User: A phenylalanine in one of my target's loops meets both the first and second helices of a 65-residue minibinder. The target is a DUF1963 domain-containing protein from Bacillaceae.

Target sequence: MDYQPVTSGDYRFEKIFSEDIDWEEIVDEENNTELGELYDDLCKDQGHKIGGYPFFTQTDPREWEEKYQQHDILLLQIDTDDSLNIMWGDSGVANFFIKKEDLLNLDFSNVIYNWDCY

Starting binder: SVTVAEIREKIQRFLERLLEAARNARSPEDVRRRVLEVQQEFVRDLSPEERRLARAYFREMIERQ

In silico complex, binder last:
């Protein structure tokens, strides 16, 4: 069982963490690595996954789109993957979100789909 | 009878088919269409007992988030 902490791309991220955290602080001088980059690497936010929290190349659409406000569950994330010949524009990512109630009823008729790229 | 292991395998295959849909698609909109087809097939092929077990599986998934 892989535990998945909230990813930095999820629109709720800043509400969960203290405003005092300097995510741009350099924590590995040799590689010029920022704290946020280390956090994202540890979260494994990119890649293909089911459940957990999403990665976006742009802004999480659930922040501003009222029709997405209850789609809390990441059903599937599909990333660009050369080994599977999957490409979302310029190295982008796709996400499918579903409401909790819909998933518990096996109702996939209102799944929302978002993809973005650089 | 249907076991938890059997439904987990069906769910894993469902997810693999979703990835294959992305691989075979010619555009982002085509991905949406293919994914919808895979989702509909998954639900259609579940027996009443398999539906019950799948709901339990997803309930546990939600609770662990």
């Amino acid at each position: 069982m892989d535990y998945q902490p909230v990813t930095s791309g999820d629109y709720r991220f800043e509400k969960i963490f203290s405003e005092d955290i300097d995510w741009e602080e350099i924590v590995d001088e040799e590689n010029n690595t920022e704290l946020g980059e280390l956090y994202d690497d540890l979260c494994k936010d990119q890649g293909h996954k089911i459940g957990g929290y999403p990665f976006f190349t742009q802004t999480d659409p659930r922040e501003w789109e009222e029709k997405y406000q209850q789609h809390d569950i990441l059903l599937l994330q599909i990333d660009t993957d050369d080994s599977l010949n999957i490409m979302w524009g310029d190295s982008g990512v796709a996400n499918f979100f579903i409401k909790k109630e819909d998933l518990l009823n096996l109702d996939f008729s209102n799944v929302i789909y978002n993809w973005d790229c650089y | 009878s249907v076991t938890v292991a059997e439904i987990r395998e069906k769910i894993q295959r469902f997810l693999e088919r979703l990835l294959e849909a992305a691989r075979n698609a010619r555009s982002p909109e085509d991905v949406r269409r293919r994914v919808l087809e895979v989702q509909q097939e998954f639900v259609r092929d579940l027996s009443p007992e398999e539906r019950r077990l799948a709901r339990a599986y997803f309930r546990e998934m939600i609770e662990r988030q």

How do the two fit together?

Reply: That residue is the target's Phe108, part of a largely hydrophobic site that the binder covers with three helices. All structures and binding outcomes here are computational estimates, and none has been measured. Each candidate carries replacements in the binder and is compared with the template, meaning the best design so far.

User: Would swapping the template for the R59K candidate improve our hit?

Reply: No, it's predicted to be a lateral change, so the template stays. Arg59, in the binder's third helix, rests against the target's Leu104, and lysine does likewise. Both have a hydrocarbon stretch below the charged tip, which may be all this contact needs.

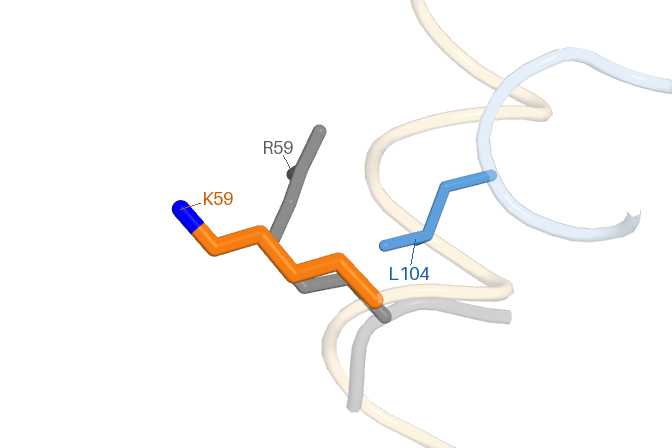
R59K beside the target's Leu104, with the old side chain gray, the new one orange and target residues blue. Only one of the repeated predictions is pictured each time, with dashes for its possible hydrogen bonds; the text goes by what most predictions agree on, which may be fewer bonds.

User: How is binding affected by R64A?

Reply: Hardly at all in the prediction, and the template stands. Arg64, at the end of the third helix, lies against the target's Met1, while alanine only grazes the target's Tyr3. The long side chain seems to add little here.

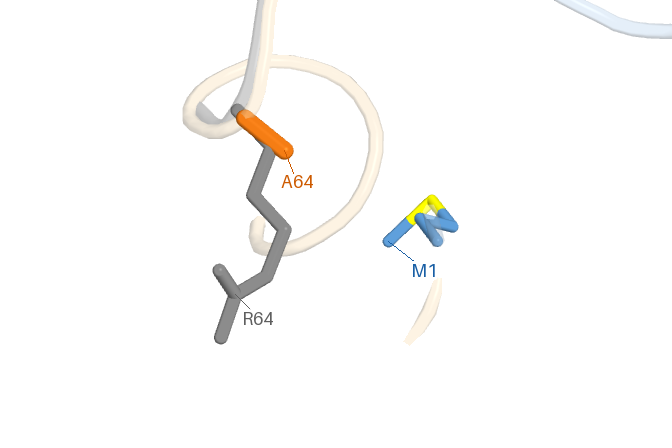
R64A near the target's Met1.

User: Is Q65D likely to make the binder stickier?

Reply: No, it's predicted to be less sticky, so we keep Gln65. This final residue of the binder sits against the target's Gly51, whereas aspartate barely reaches the target's Tyr3 and Gly52. A shorter, negatively charged side chain may fit poorly against that loop.

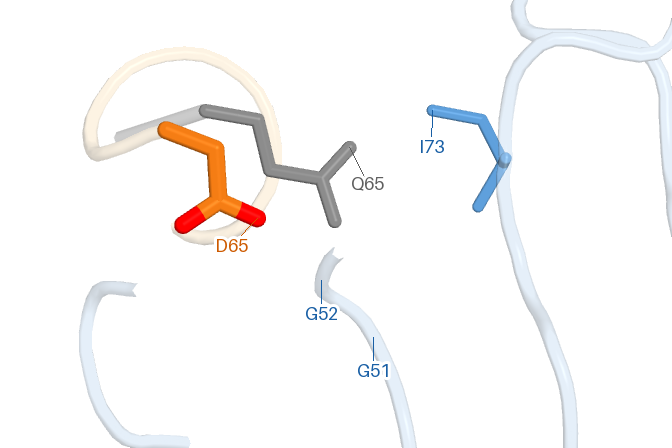
Q65D with the target's Gly51, Gly52 and Ile73.

User: Does L19A weaken the interaction?

Reply: No, the modelled interaction is essentially unaffected, and the template is unchanged. Leu19, in the first helix, touches the target's His48; alanine just brushes the target's Leu76 and Ile78. The binder's Ala22 trades the target's Ile78 for Trp88, its Arg23 gains the target's Ile86, and its Pro28 loses a backbone hydrogen bond to the target's Tyr113. These shifts may offset one another.

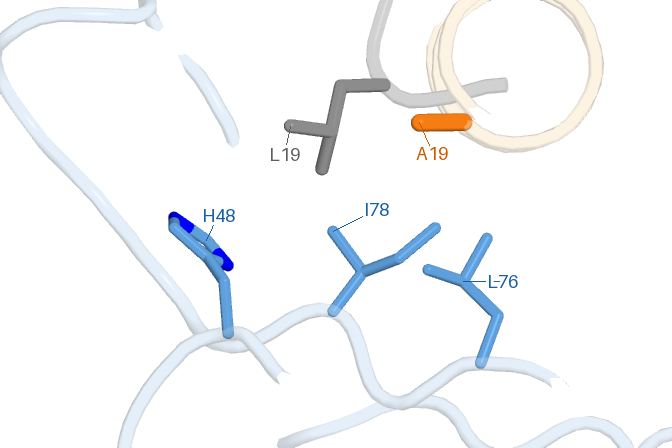
L19A among the target's His48, Leu76 and Ile78.

User: I'm planning to introduce R51V. What happens to binding?

Reply: Predicted binding stays put, and so does the template. Arginine and valine at this third-helix position both lean on the target's Leu106, which suggests the contact needs no charge. The binder's Arg55 gains a hydrogen bond to the target's Asn105, with no evident benefit.

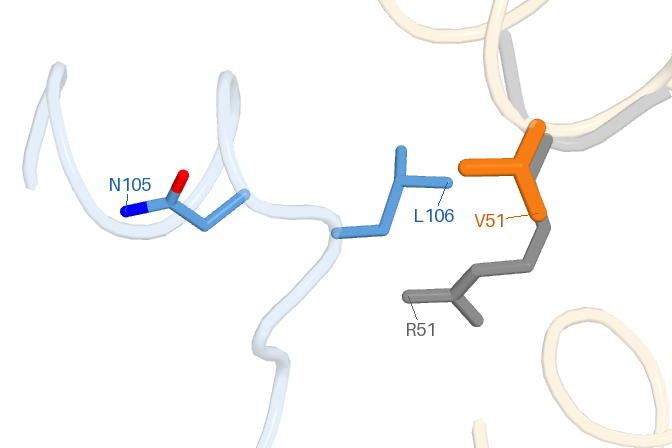
R51V beside the target's Asn105 and Leu106.

User: Would trading the template for L19M be an improvement?

Reply: No, it's expected to be a sideways move, so Leu19 remains. Methionine preserves the contact with the target's His48 and extends to its Ile78. With alanine and methionine both faring like leucine, this position appears forgiving about size.

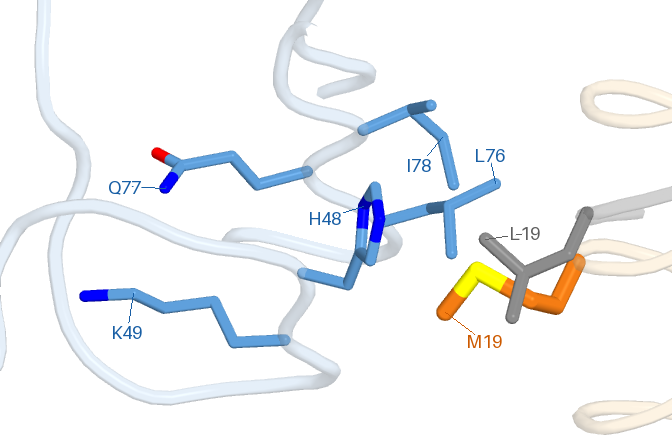
L19M with the target's His48, Leu76 and Ile78.

User: How does L18M affect binding?

Reply: Positively, by prediction, and this candidate becomes the template. Leu18, in the first helix, nestles against the target's Leu76, yet methionine only skims the target's Leu75 and Leu76. A flexible, unbranched chain might settle more easily there, but the contacts don't explain the gain.

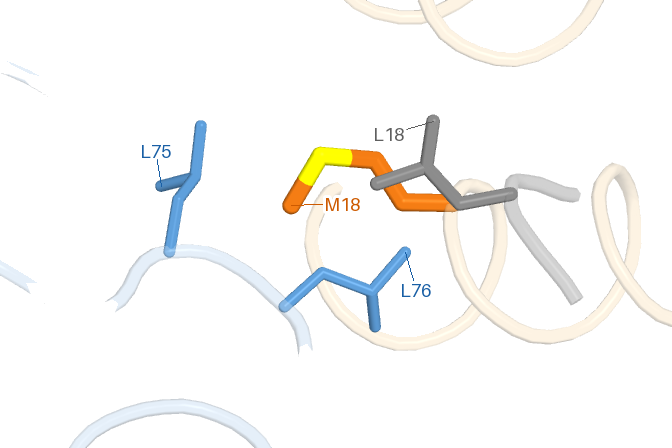
L18M next to the target's Leu75 and Leu76.

User: Are L15K and Q39M together likely to make it stickier?

Reply: Yes, it's predicted to be stickier, and both enter the template. In the first helix, Leu15 touches the target's Ile50; lysine keeps that contact and adds the target's His48. In the second helix, Gln39 touches the target's Phe108, while methionine reaches the target's Leu75, Phe96 and Val111 as well.

Around them, the binder's Met18, Leu36 and Arg55 settle onto the target's Leu76, Val111 and Leu104, respectively, while its Leu19 leaves the target's Leu76 and its Val31 leaves the target's Tyr113. Exchanging a polar amide for a nonpolar chain plausibly suits that hydrophobic pocket, but neither replacement can take the credit alone.

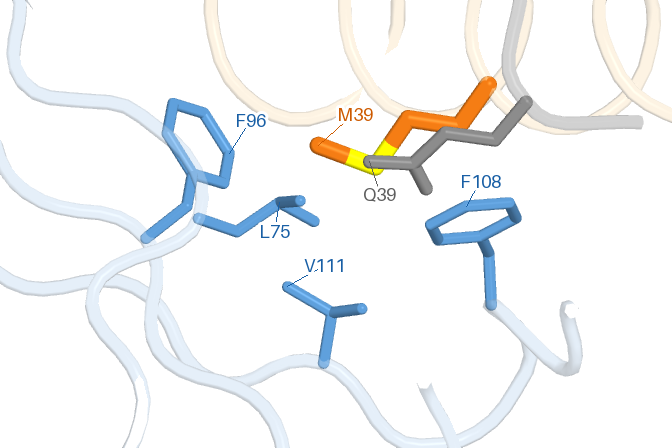
Q39M among the target's Leu75, Phe96, Phe108 and Val111.

User: Does combining M39L with M61L weaken the interaction?

Reply: No, the computed interaction is about the same, and the template keeps both methionines. Leu39 still meets the target's Leu75 and Phe108 but loses Phe96 and Val111. In the third helix, Leu61 covers the target's Met1, Ile50 and Gly51, as Met61 does. Similarly sized hydrophobic residues seem acceptable, though opposing effects could be hidden in the pair.

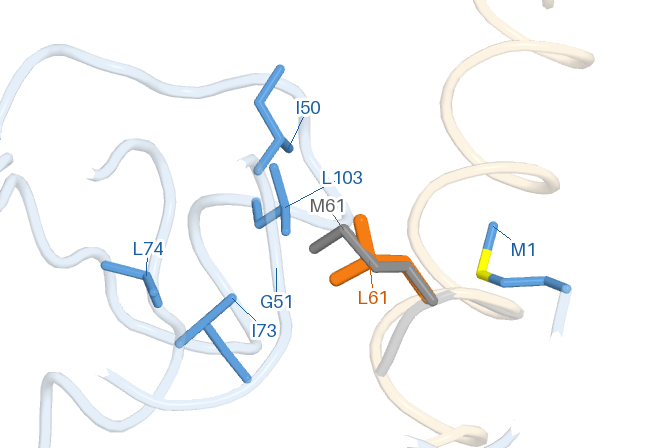
M61L with the target's Met1, Ile50, Gly51 and neighbouring residues.

User: Suppose I introduce M39F. What happens?

Reply: Predicted binding decreases, so Met39 stays. Phenylalanine touches the same target residues, Leu75, Phe96, Phe108 and Val111, but the binder's Met61 loses the target's Met1. The rigid ring may be too bulky for the pocket and shift the binder, though the contacts alone don't establish that.

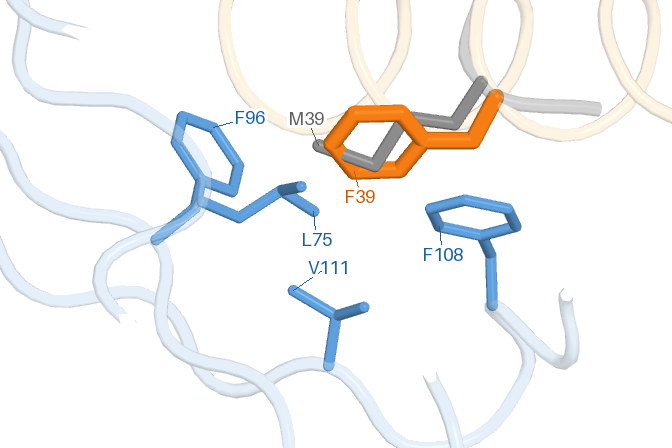
M39F among the target's Leu75, Phe96, Phe108 and Val111.

User: Would switching to R23V improve our hit?

Reply: No, it's a predicted setback, and the template holds. Arg23, late in the first helix, lies on the target's Leu84, while valine meets the target's Ile86 instead. The binder's Val31 regains the target's Tyr113, but its Arg55 leaves the target's Leu104, and its Met61 contact and Arg64 hydrogen bond with the target's Met1 disappear. Valine's branching close to the backbone may make the helix sit awkwardly.

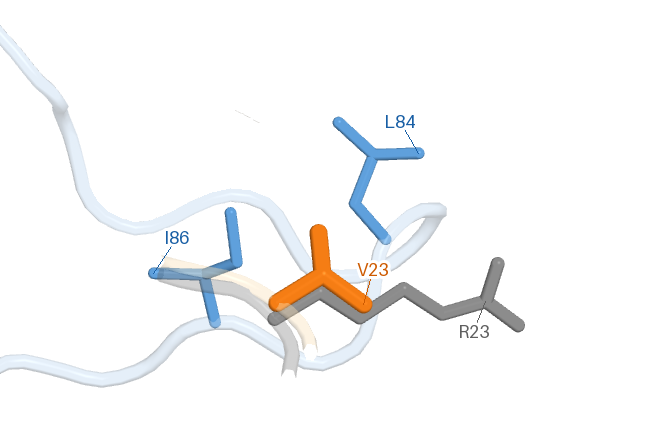
R23V beside the target's Leu84 and Ile86.

User: How is binding affected by R23G?

Reply: The predicted effect is positive, and Gly23 goes into the template. Glycine gives up arginine's packing on the target's Leu84 and only grazes the loop from Leu84 to Ile86. However, the binder's Leu19 now reaches the target's Leu84, and its Ala22 gains the target's Ile86. Removing the side chain may let these neighbours approach the loop in a way that neither arginine nor valine allows.

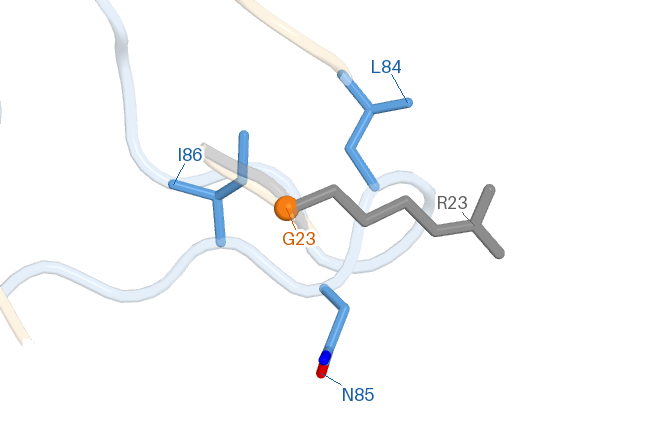
R23G by the target's Leu84, Asn85 and Ile86.

User: Is Q65Y likely to make the binder stickier?

Reply: No, it's expected to be less sticky, so Gln65 remains. In the current template, glutamine hydrogen-bonds to the backbone of the target's Gly52 and lies against Gly52 and Tyr53. Tyrosine keeps all that, adding the target's Ile73 and a hydrogen bond to its Leu74 backbone. But the binder's Tyr57 and Met61 lose the target's Met1, and its Arg64 loses the hydrogen bond there. Accommodating the ring may cost more nearby than it gains locally.

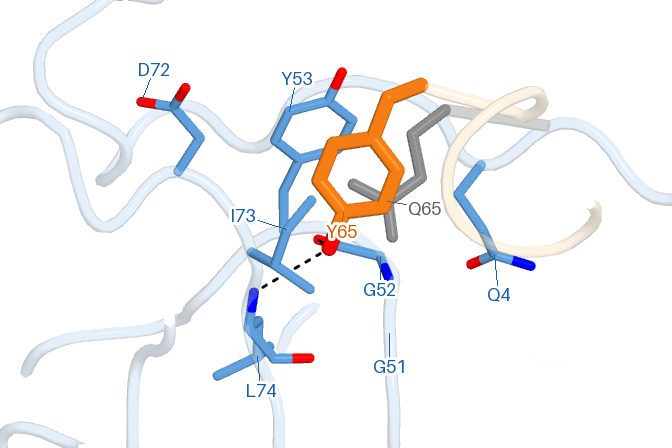
Q65Y with the target's Gly52, Tyr53, Ile73 and Leu74.

User: Does D30E weaken the interaction?

Reply: No, it's essentially unaffected in the model, and we keep the template. Neither aspartate nor glutamate at this second-helix position makes lasting contact with the target, and the charge is the same.

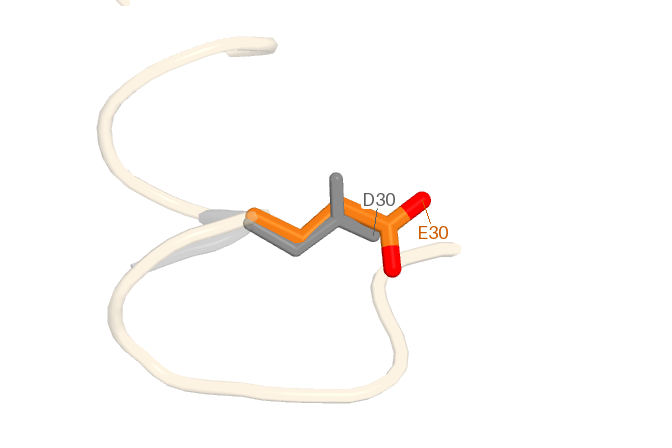
D30E, with no target residue close enough to be drawn.

User: I'm planning to introduce A22L and E63L. What happens to binding?

Reply: Predicted binding falls sharply, and neither is carried forward. Leu22, in the first helix, meets the target's Ile78 and Ile86, as alanine does. In the third helix, Glu63 grazes the target's Tyr3, while leucine has no steady partner.

The binder's Lys15 and Leu19 both come off the target's His48, breaking the lysine's hydrogen bond to that backbone. New contacts from the binder's Met18 to the target's Ile50 and from its Val35 to the target's Leu76 don't compensate. Extra bulk at position 22 may wedge the helix out of place, but E63L could also contribute.

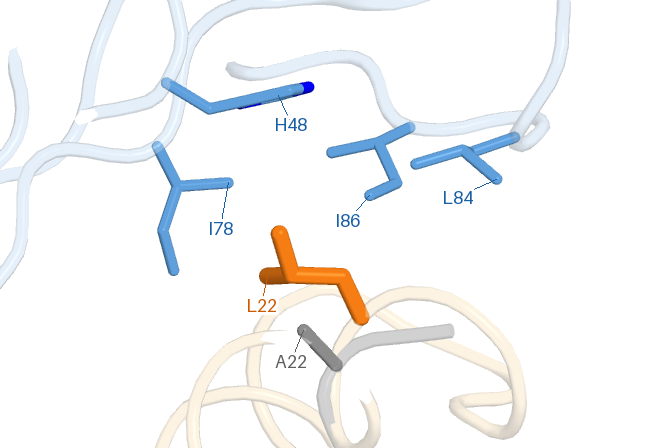
A22L with the target's His48, Ile78, Leu84 and Ile86, the old binder overlaid on the new pose.

User: Would replacing the template with R64S improve our hit?

Reply: No, the prediction is a lateral change, so Arg64 stays. Serine loses arginine's contact with the target's Tyr3 and its hydrogen bond to the target's Met1 backbone. It still touches Met1 and keeps a backbone-to-backbone hydrogen bond with the target's Gln4, while the binder's Glu60 picks up a bond to the Met1 backbone. As with alanine, the long side chain appears dispensable.

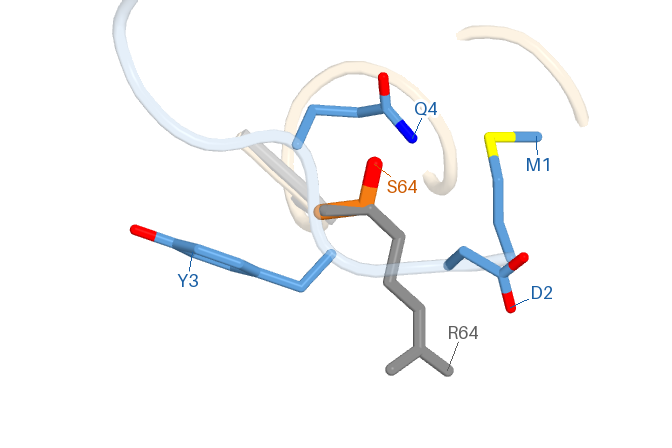
R64S along the target's Met1, Asp2, Tyr3 and Gln4.

User: How do G23Q and M39A together affect binding?

Reply: Negatively, according to the prediction, so the template keeps Gly23 and Met39. Glutamine lies on the target's Leu84, which glycine only brushes. Ala39 retains the target's Phe108 but loses Leu75, Phe96 and Val111.

The binder's Ala22 also leaves the target's Ile86, and its Lys15 loses both packing and hydrogen bonding with the target's His48. Meanwhile, its Met18, Val31 and Val35 gain the target's Ile50, Phe96 and Leu76, respectively. An underfilled pocket, a crowded loop or both could be responsible.

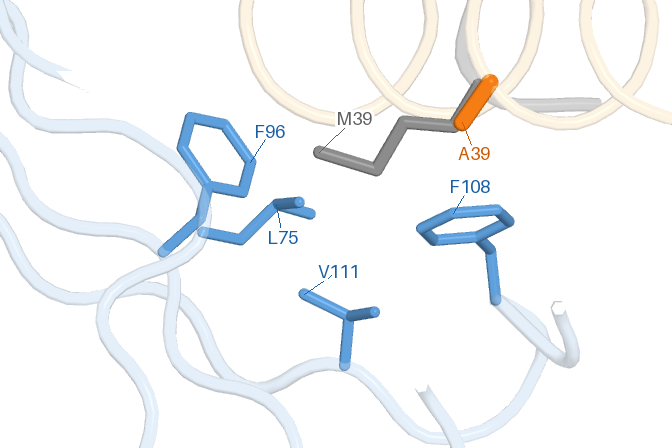
M39A among the target's Leu75, Phe96, Phe108 and Val111.

User: Which design comes out best overall?

Reply: The one carrying L15K, L18M, R23G and Q39M. It is predicted to bind far better than the starting binder, and its modelled interface is a confident one.

Final binder: SVTVAEIREKIQRFKERMLEAAGNARSPEDVRRRVLEVMQEFVRDLSPEERRLARAYFREMIERQ

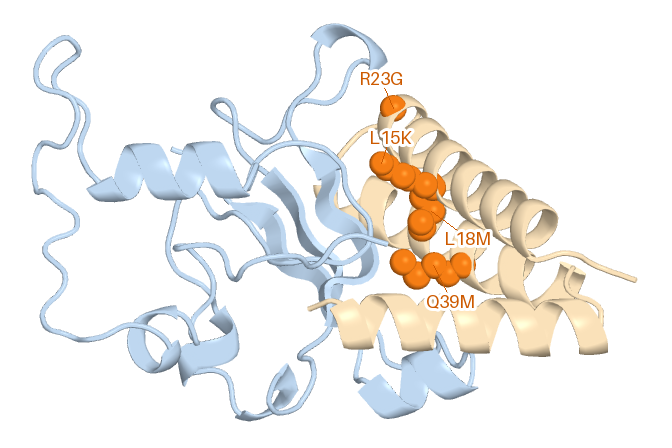
The whole final complex, with the target pale blue, the binder pale orange and side chains that differ from the start as orange spheres.

User: So what does this target want from a binder?

Reply: The predictions favor broad hydrophobic packing with side chains sized to fit. The binder's Met39 occupies the target's pocket of Leu75, Phe96, Phe108 and Val111; a medium-sized nonpolar chain seems to suit it, with leucine tolerated alongside M61L. Along the first helix, they favor methionine at 18 by the target's Leu76 and glycine at 23 by its Leu84 loop. Lys15 against the target's His48 and a small Ala22 against its Ile78 and Ile86 also belong to the best design, though neither is tested alone. At the tail, they favor Gln65 against the target's Gly52 and Tyr53.

The binder's Pro28, Val31 and Val35 cover the target's Trp88, Phe96 and Trp115, and its Phe58 and Ile62 cover the target's Leu103, Leu104 and Leu106, but none of these is varied. Binder positions 19, 30, 51, 59 and 64 tolerate the replacements tried. The predictions argue against phenylalanine at 39, valine at 23, aspartate or tyrosine at 65, the pairing of G23Q with M39A and, most strongly, the pairing of A22L with E63L.